# Replacements in a nanobody against an LSM domain protein

The target was an LSM domain protein from Eubacteriales.

Target sequence: MVNIWDFANSSIVKLRTIEGNEYKGKVVCVDDAEEDEEVTEDSITIDVKGKYIGFNQSEIEIIEEVK

Starting nanobody, numbered sequentially like the target: QVQLQESGGGLVAAGGSLRLSCAASGNDFKLPVMGWYRQAPGKERELVASISRLGVTNYADSVKGRFTISRDNAKNTVYLAMASLKPEDTAVYYCAAIRPHSRIFPPSDEAAYNYWGQGTQVTVSS

Computed backbone of the complex, before any changes:
């Protein structure tokens, strides 16, 4: 399982979900599950063409920084 | 429960400056996105500026170059420095924030924001 916290200081990433969907965008934030009692896992949010899209750690198959 | 408290509004002459502050309380976490909306009389509420915990900003075209958003993550506080104010900037300014782990939204979509302040009046005299 990839560690989304490795990308908290990255500018642009490519992300593929376990369902095969691919996204590319600027990292907006990474959220700790312990900050919200109603969630069970960390998540990363990226800016994909003006939409902020959040992904739970378990939804991510591949994430990598893009130069 | 998260509470947002605005300050710094008031009456100012055209060409003047104001600095708004918004402090978040009632939570142990840093908010992923904080921002400012405004609503002029008879108008829909609109995004002025937003800033993420990592410093990613968005500005409405009407305020670019005149307004600067910033935040202090240690204090869970967001600021809006407003310069070169115009009568068209007259509005109630609302602090707003998005909860952690939000799924899909543009930062200009007011429905994405879970927490709202009561608003502070900014009046720019012509």
């Amino acid at each position: 399982m990839v560690n989304i916290w490795d990308f908290a200081n990255s500018s642009i990433v490519k992300l593929r979900t376990i369902e095969g969907n691919e996204y590319k965008g600027k990292v907006v934030c990474v959220d700790d599950a312990e900050e919200d009692e109603e969630v069970t896992e960390d998540s990363i949010t990226i800016d994909v063409k003006g939409k902020y899209i959040g992904f739970n750690q378990s939804e991510i198959e591949i994430i990598e920084e893009v130069k | 429960q998260v509470q947002l408290q605005e300050s710094g509004g008031g009456l100012v002459a055209a060409g003047g400056s104001l600095r708004l502050s918004c402090a978040a309380s009632g939570n142990d976490f840093k908010l992923p996105v904080m921002g400012w909306y405004r609503q002029a009389p008879g108008k829909e509420r609109e995004l002025v500026a937003s800033i993420s915990r990592l410093g990613v900003t968005n500005y409405a075209d009407s305020v670019k170059g005149r307004f600067t958003i910033s935040r202090d993550n240690a204090k869970n506080t967001v600021y809006l420095a407003m310069a070169s104010l115009k009568p068209e900037d007259t509005a109630v300014y609302y602090c707003a924030a998005i909860r952690p782990h939000s799924r899909i939204f543009p930062p200009s979509d007011e429905a994405a924001y879970n927490y709202w302040g009561q608003g502070t009046q900014v009046t720019v005299s012509s």

All structures and effects on binding described here came from computational prediction, and none was measured in a laboratory.

## P106->R

Replacing the binder's P106, in CDR3, with arginine was predicted to be advantageous. The proline had only grazed target G50, K51 and Y52. The arginine lay against K51, despite bringing two positive charges close together, while binder I104 lost its contact with target I53. Closer packing or a backbone freed from proline's ring may have outweighed the repulsion. This mutant became the running best.

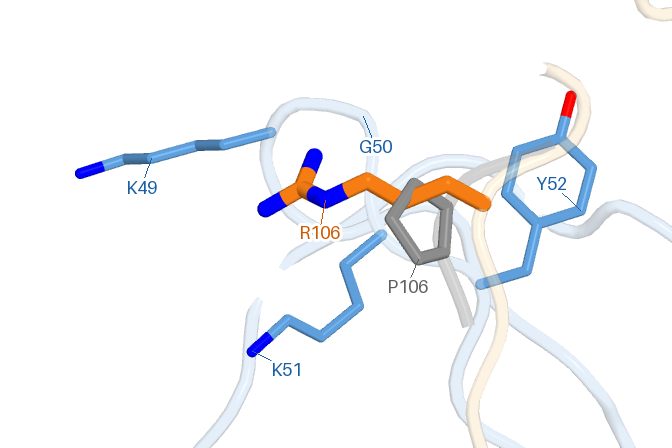
P106->R is shown near target K49, G50, K51 and Y52, with the old side chain in gray, the new one in orange and target residues in blue. The close-ups each come from a single predicted structure, whose polar contacts are dashed; the text counts only contacts that most of the models share.

## P100->L

P100->L, also in CDR3, was predicted to be tolerated, with no clear change in binding. The proline had rested on target D31, whereas the leucine met E37. Binder R99 gained a salt bridge to target E37 and binder I104 regained target I53, but binder H101 let go of D31 and binder L54 left target A8. These gains and losses seem to have cancelled, and the running best stood.

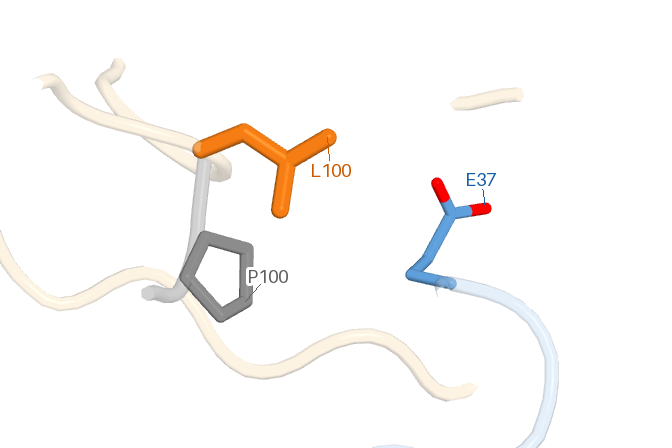
P100->L is shown beside target E37, with the old binder superimposed on the new pose.

## P32->W

The CDR1 replacement P32->W was predicted to be severely damaging and was discarded. The binder's proline had sat against C29, on a target strand. The mutant could not be placed reliably on the target, so its contacts were unknown. A bulky indole may simply not fit where the compact proline ring did.

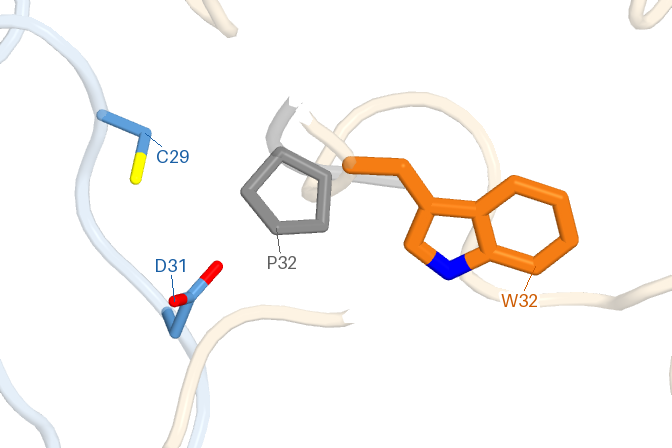
P32->W is shown near target C29 and D31, with the mutant superimposed on the earlier design's pose.

## R106->L

With R106->L, the binder was predicted to bind about as well as the running best, which kept its arginine. Leucine still leaned on target K51 and removed the meeting of like charges. Since a neutral side chain served equally well, the earlier gain probably came from contact with the lysine or from losing proline, rather than from arginine's charge.

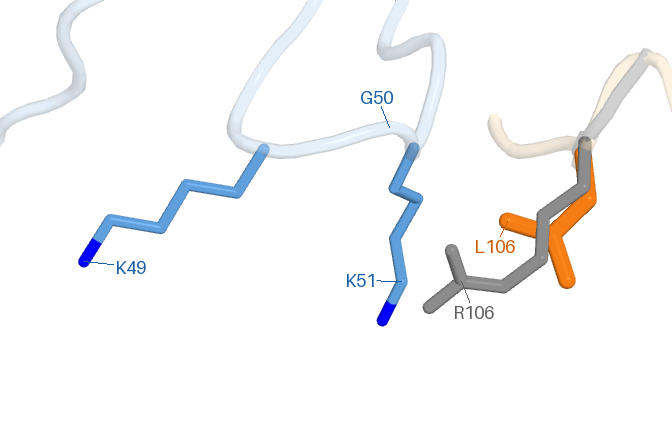
R106->L is shown with target K49, G50 and K51.

## I104->Y

The predicted effect of I104->Y in CDR3 was neutral. In the running best, the isoleucine touched target K51, and the tyrosine instead touched I53 on the same strand. Exchanging one packing partner for another apparently added nothing, although there was room for an aromatic ring. The isoleucine stayed.

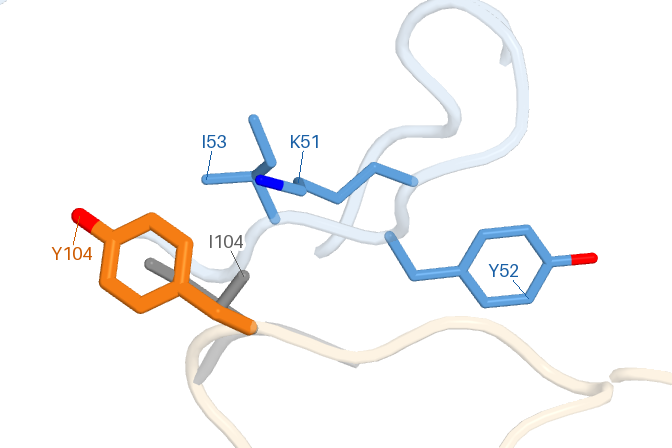
I104->Y is shown alongside target K51, Y52 and I53.

## F105->L

F105->L, at the next CDR3 position, was expected neither to help nor to hurt, and was not adopted. Both phenylalanine and leucine pressed against target Y52 and formed a hydrogen bond with it from backbone to backbone. That bond needs no particular side chain, and leucine seems to have supplied enough nonpolar surface to stand in for the ring.

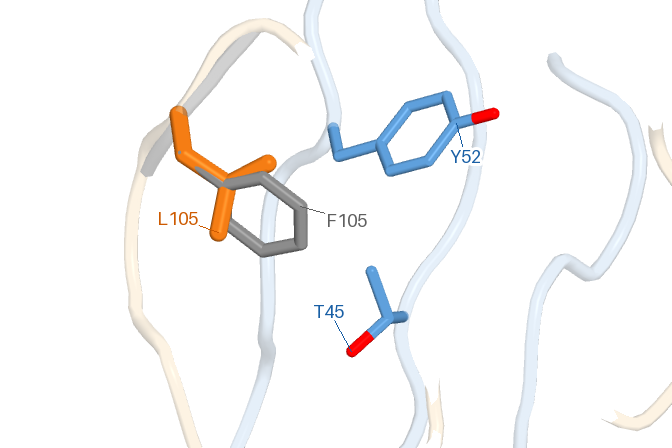
F105->L is shown with target T45 and Y52.

## S52->R

The mutant carrying S52->R in CDR2 was expected to be a far weaker binder and was dropped. The binder's serine had nestled against target V28 and hydrogen bonded to its backbone. With arginine, no dependable arrangement of the complex emerged. A short hydroxyl side chain can reach a strand backbone at close quarters, where a long, charged one probably cannot be accommodated.

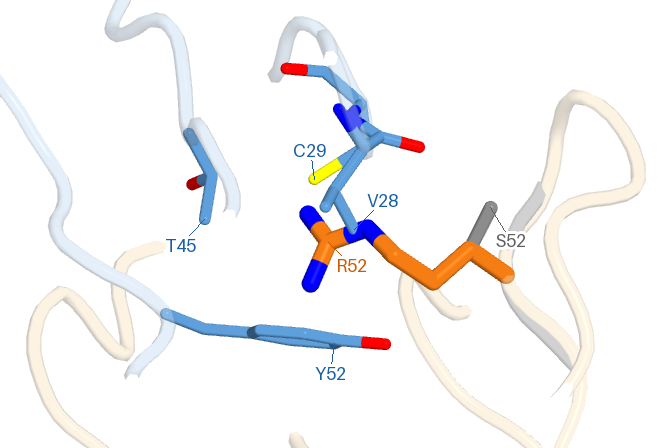
S52->R is shown near target V28, C29, T45 and Y52, with the mutant overlaid on the earlier design's pose.

## R53->S

R53->S in CDR2 was predicted to be tolerated without improving on the running best, so arginine remained. It had formed a hydrogen bond to the backbone of target V30 and a salt bridge with D31, whereas serine merely brushed V28 and C29. Binder P32, P100 and H101 also lost contacts with target C29 or D31. However, binder F29 gained contact with target D36, binder L54 made a backbone hydrogen bond with target V28, and binder V56 settled against that valine. These adjustments may have compensated.

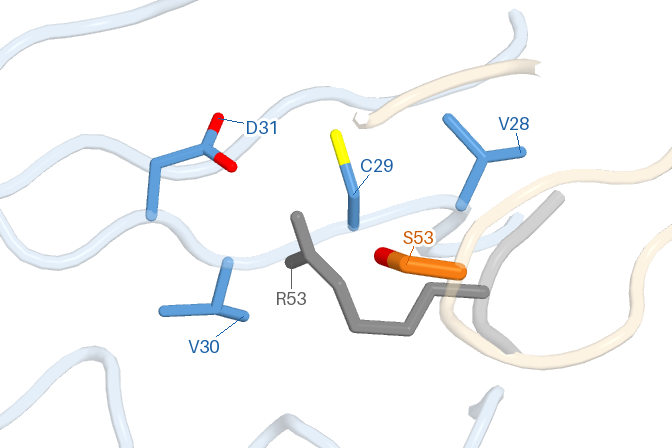
R53->S is shown beside the target stretch V28, C29, V30 and D31.

## P32->S

P32->S was expected to hurt binding and was not kept. The serine traded proline's contact with target C29 for a hydrogen bond to D31, and the binder shifted on the target. Binder V56 and I104 picked up target V28 and I53 respectively, but binder H101 lost its hold on D31 and its hydrogen bond to the D32 backbone. With both a small and a large substitute faring poorly, proline's shape or rigidity seemed to matter.

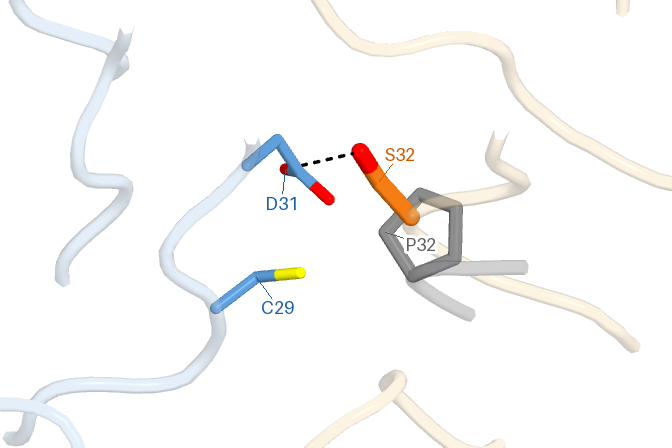
P32->S is shown with target C29 and D31.

## F105->Y

With F105->Y, the binder was predicted to bind better, and this mutant became the running best, now carrying R106 and Y105. Like phenylalanine and leucine, tyrosine lay against target Y52 and kept the backbone hydrogen bond to it. The added hydroxyl might suit a partly exposed site, but it had no identified partner, and the contacts did not explain the gain.

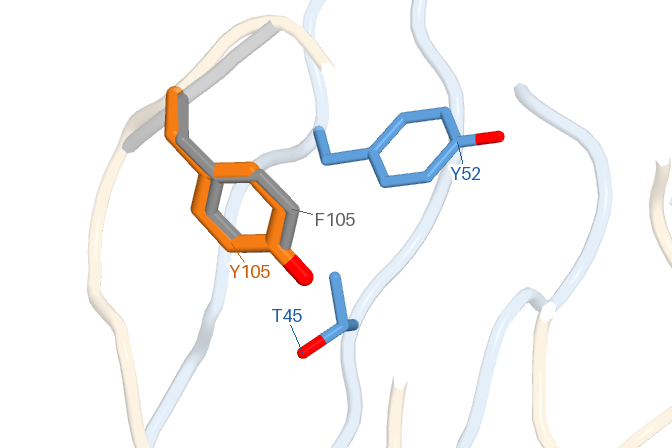
F105->Y is shown next to target T45 and Y52.

## P100->Y

P100->Y left predicted binding essentially unchanged, and proline was retained. The tyrosine gave up proline's contact with target D31 and only skimmed E37. Binder L54 gained backbone hydrogen bonds with target S10 and V28, and binder I104 reached target I53. Meanwhile, binder F29 left target E35, binder P32 left target C29, and binder H101 lost its backbone bond to D31. As with leucine here, contacts were redistributed without apparent benefit.

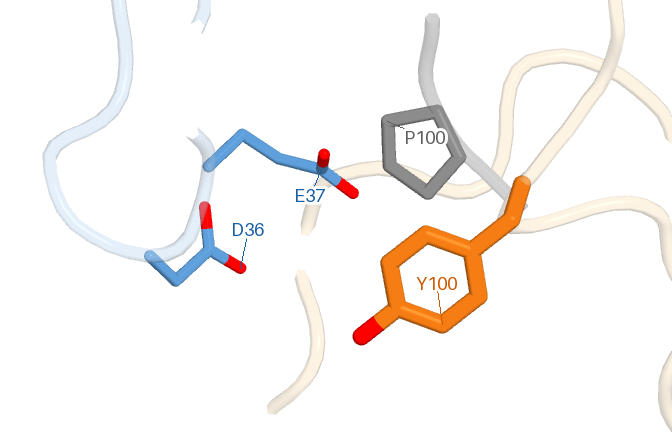
P100->Y is shown near target D36 and E37, with the old binder overlaid on the new pose.

## H101->N

The predicted effect of H101->N in CDR3 was negative, so the histidine stayed. It had fitted among target D31, V39 and D42, hydrogen bonding to S43, to the D32 backbone and, through its own backbone, to D31. Asparagine bonded only to the backbone of target E38. Binder F29 and P100 also lost their contacts, and binder R103 lost a hydrogen bond to the target G54 backbone. The imidazole ring probably offered a combination of packing surface and polar geometry that the smaller amide could not reproduce.

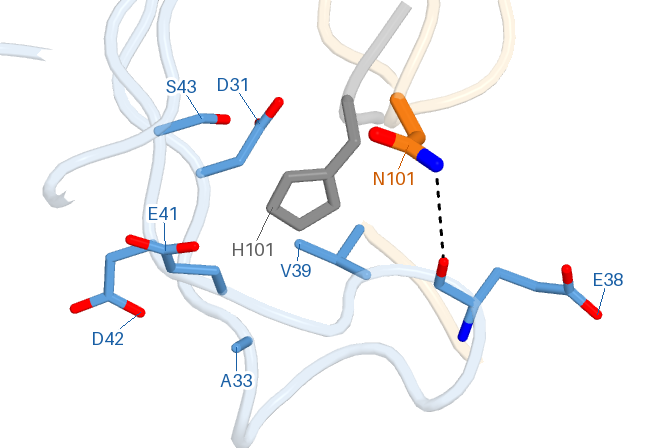
H101->N is shown among target D31, A33, E38, V39, E41, D42 and S43.

## S52->M

S52->M was predicted to be highly damaging and was rejected. Methionine lacks the hydroxyl with which the binder's serine had bonded to the target V28 backbone, and no trustworthy pose was found. Because a neutral side chain fared as poorly as arginine had, charge alone was an unlikely explanation. Extra length, the missing hydroxyl or both would fit the two results.

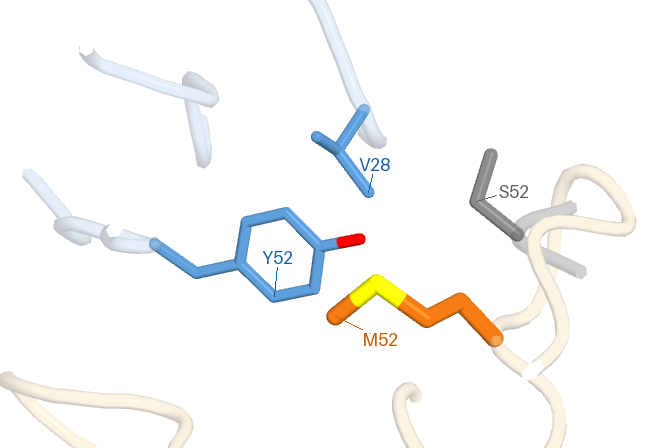
S52->M is shown with target V28 and Y52.

## V56->S

The V56->S mutant, altered in CDR2, was predicted to bind much worse, leaving the running best in place. The binder's valine had rested against K26 on a target strand, and with serine the binder's position became uncertain. Lysine has a long hydrocarbon stem that can support a nonpolar neighbour. Serine probably offered too little of that surface, although a change in the CDR2 conformation was also possible.

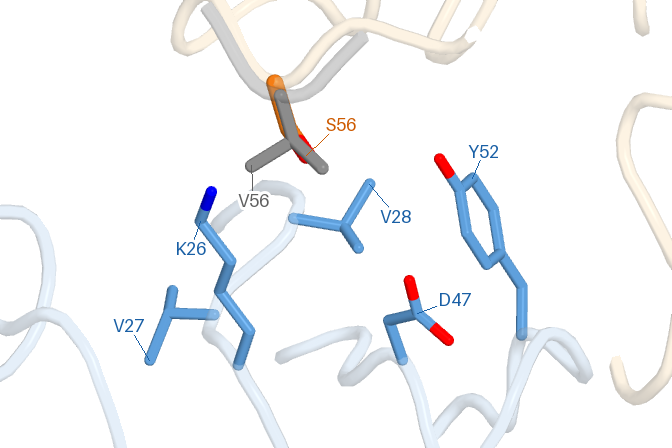
V56->S is shown near target K26, V27, V28, D47 and Y52.

## P107->R

P107->R in CDR3 was expected to hurt binding greatly and was set aside. The proline had lain against target Y52, a common and favorable pairing of rings, while the mutant yielded no credible complex. Arginine may have disrupted this packing or loosened the loop. The same replacement had been predicted to help at neighbouring position 106, where proline made only marginal contact.

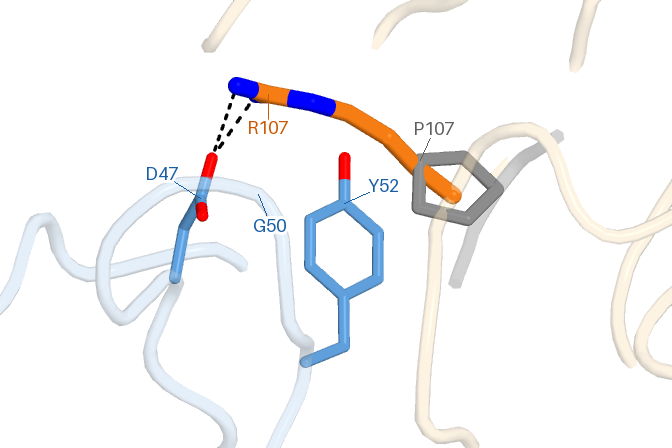
P107->R is shown with target D47, G50 and Y52.

## P32->M

With P32->M, the nanobody was expected to be a much weaker binder, and proline was kept. The proline's contact with target C29 gave way to a complex too uncertain to interpret. Methionine is nonpolar and flexible, so hydrophobicity alone appeared insufficient. Together with tryptophan and serine, it suggested that this site favored a compact residue that also constrained CDR1.

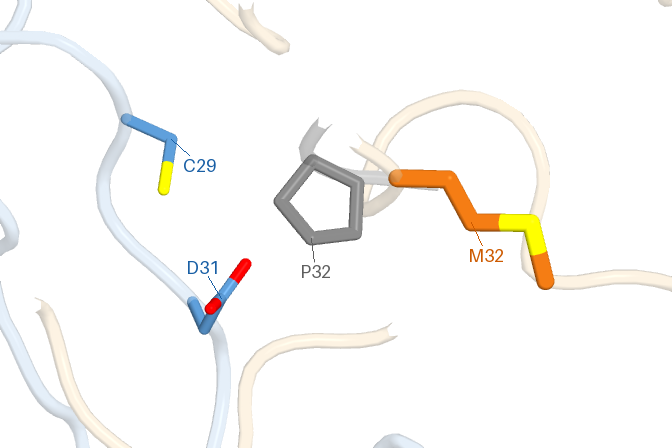
P32->M is shown near target C29 and D31, with the mutant placed on the earlier design's pose.

## R53->K

R53->K was predicted to be tolerated, with no clear advantage, and was not carried forward. Lysine preserved arginine's hydrogen bond to the target V30 backbone and its salt bridge with D31. It added a salt bridge with E35 and contact with C29. Exposed charge pairs often contribute little because they compete with water, which would also fit the tolerance of serine here.

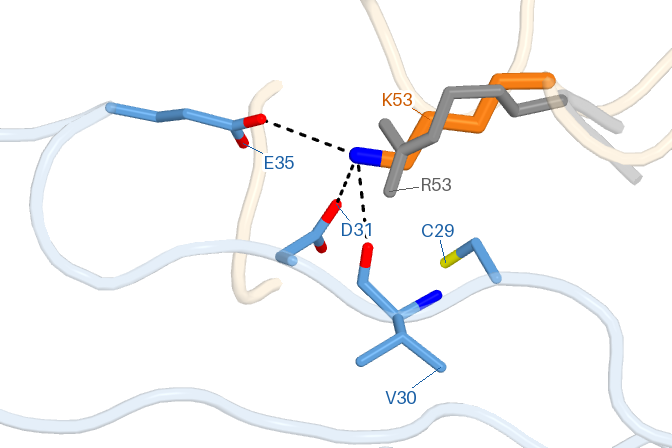
R53->K is shown with target C29, V30, D31 and E35.

## R53->Q

R53->Q was predicted to be advantageous, and this mutant became the running best. Glutamine kept the hydrogen bond to the target V30 backbone and gained contact with C29, while giving up the salt bridge with D31. Lysine had made those V30 and C29 contacts without a benefit, and serine had removed the charge without one. The gain may therefore have required both features, a neutral side chain and enough reach to engage the strand.

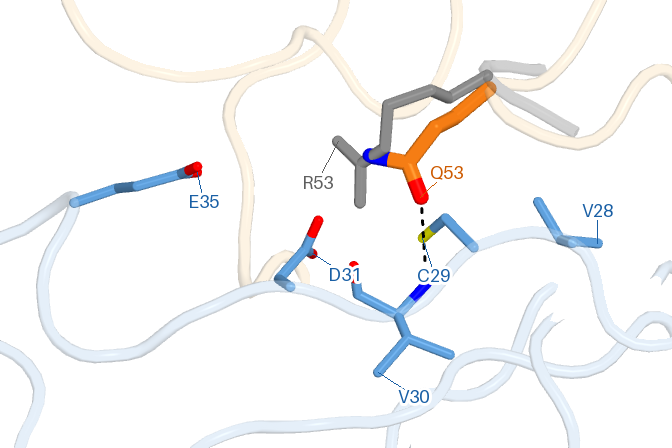
R53->Q is shown beside target V28, C29, V30, D31 and E35.

## The final design and the target's preferences

The best design overall combined P106->R, F105->Y and R53->Q. It was predicted to bind far better than the starting nanobody, although its modelled interface was only moderately certain.

Final sequence: QVQLQESGGGLVAAGGSLRLSCAASGNDFKLPVMGWYRQAPGKERELVASISQLGVTNYADSVKGRFTISRDNAKNTVYLAMASLKPEDTAVYYCAAIRPHSRIYRPSDEAAYNYWGQGTQVTVSS

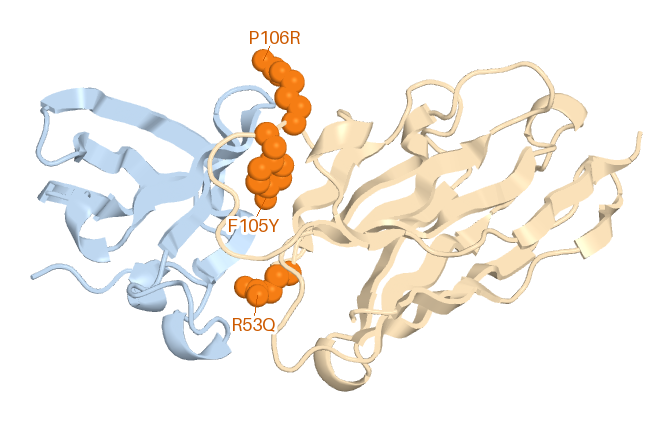
The whole final complex is shown with the target in pale blue, the binder in pale orange and the side chains that differ from the start as orange spheres.

Along the target strand from K26 to D31, the predictions favored a close fit. The binder's preferred residues were a compact proline at 32 against C29, a small serine at 52 bonded to the V28 backbone, and a nonpolar valine at 56 against K26. At binder position 53, they favored a neutral amide that reached the V30 backbone. Binder L54, which was never varied, covered target A8 and V27 to C29.

In the acidic region around target D31 and D42, the predictions favored binder H101, with its ring and hydrogen bonds. Target Y52 was the other focus, meeting binder V33, N58, Y105 and P107. Here tyrosine was preferred at 105 and proline at 107, while either arginine or leucine at 106 could rest on target K51. Binder R103, also untested, bonded to target G54, N56 and E59. Binder positions 100 and 104 accepted the substitutes tried without gaining from them.

The predictions argued against replacing binder P32, lengthening S52, making V56 small and polar, exchanging H101 for asparagine, or putting arginine at 107. They gave little support to adding salt bridges for their own sake, and favored snug packing and hydrogen bonds to the target's backbone.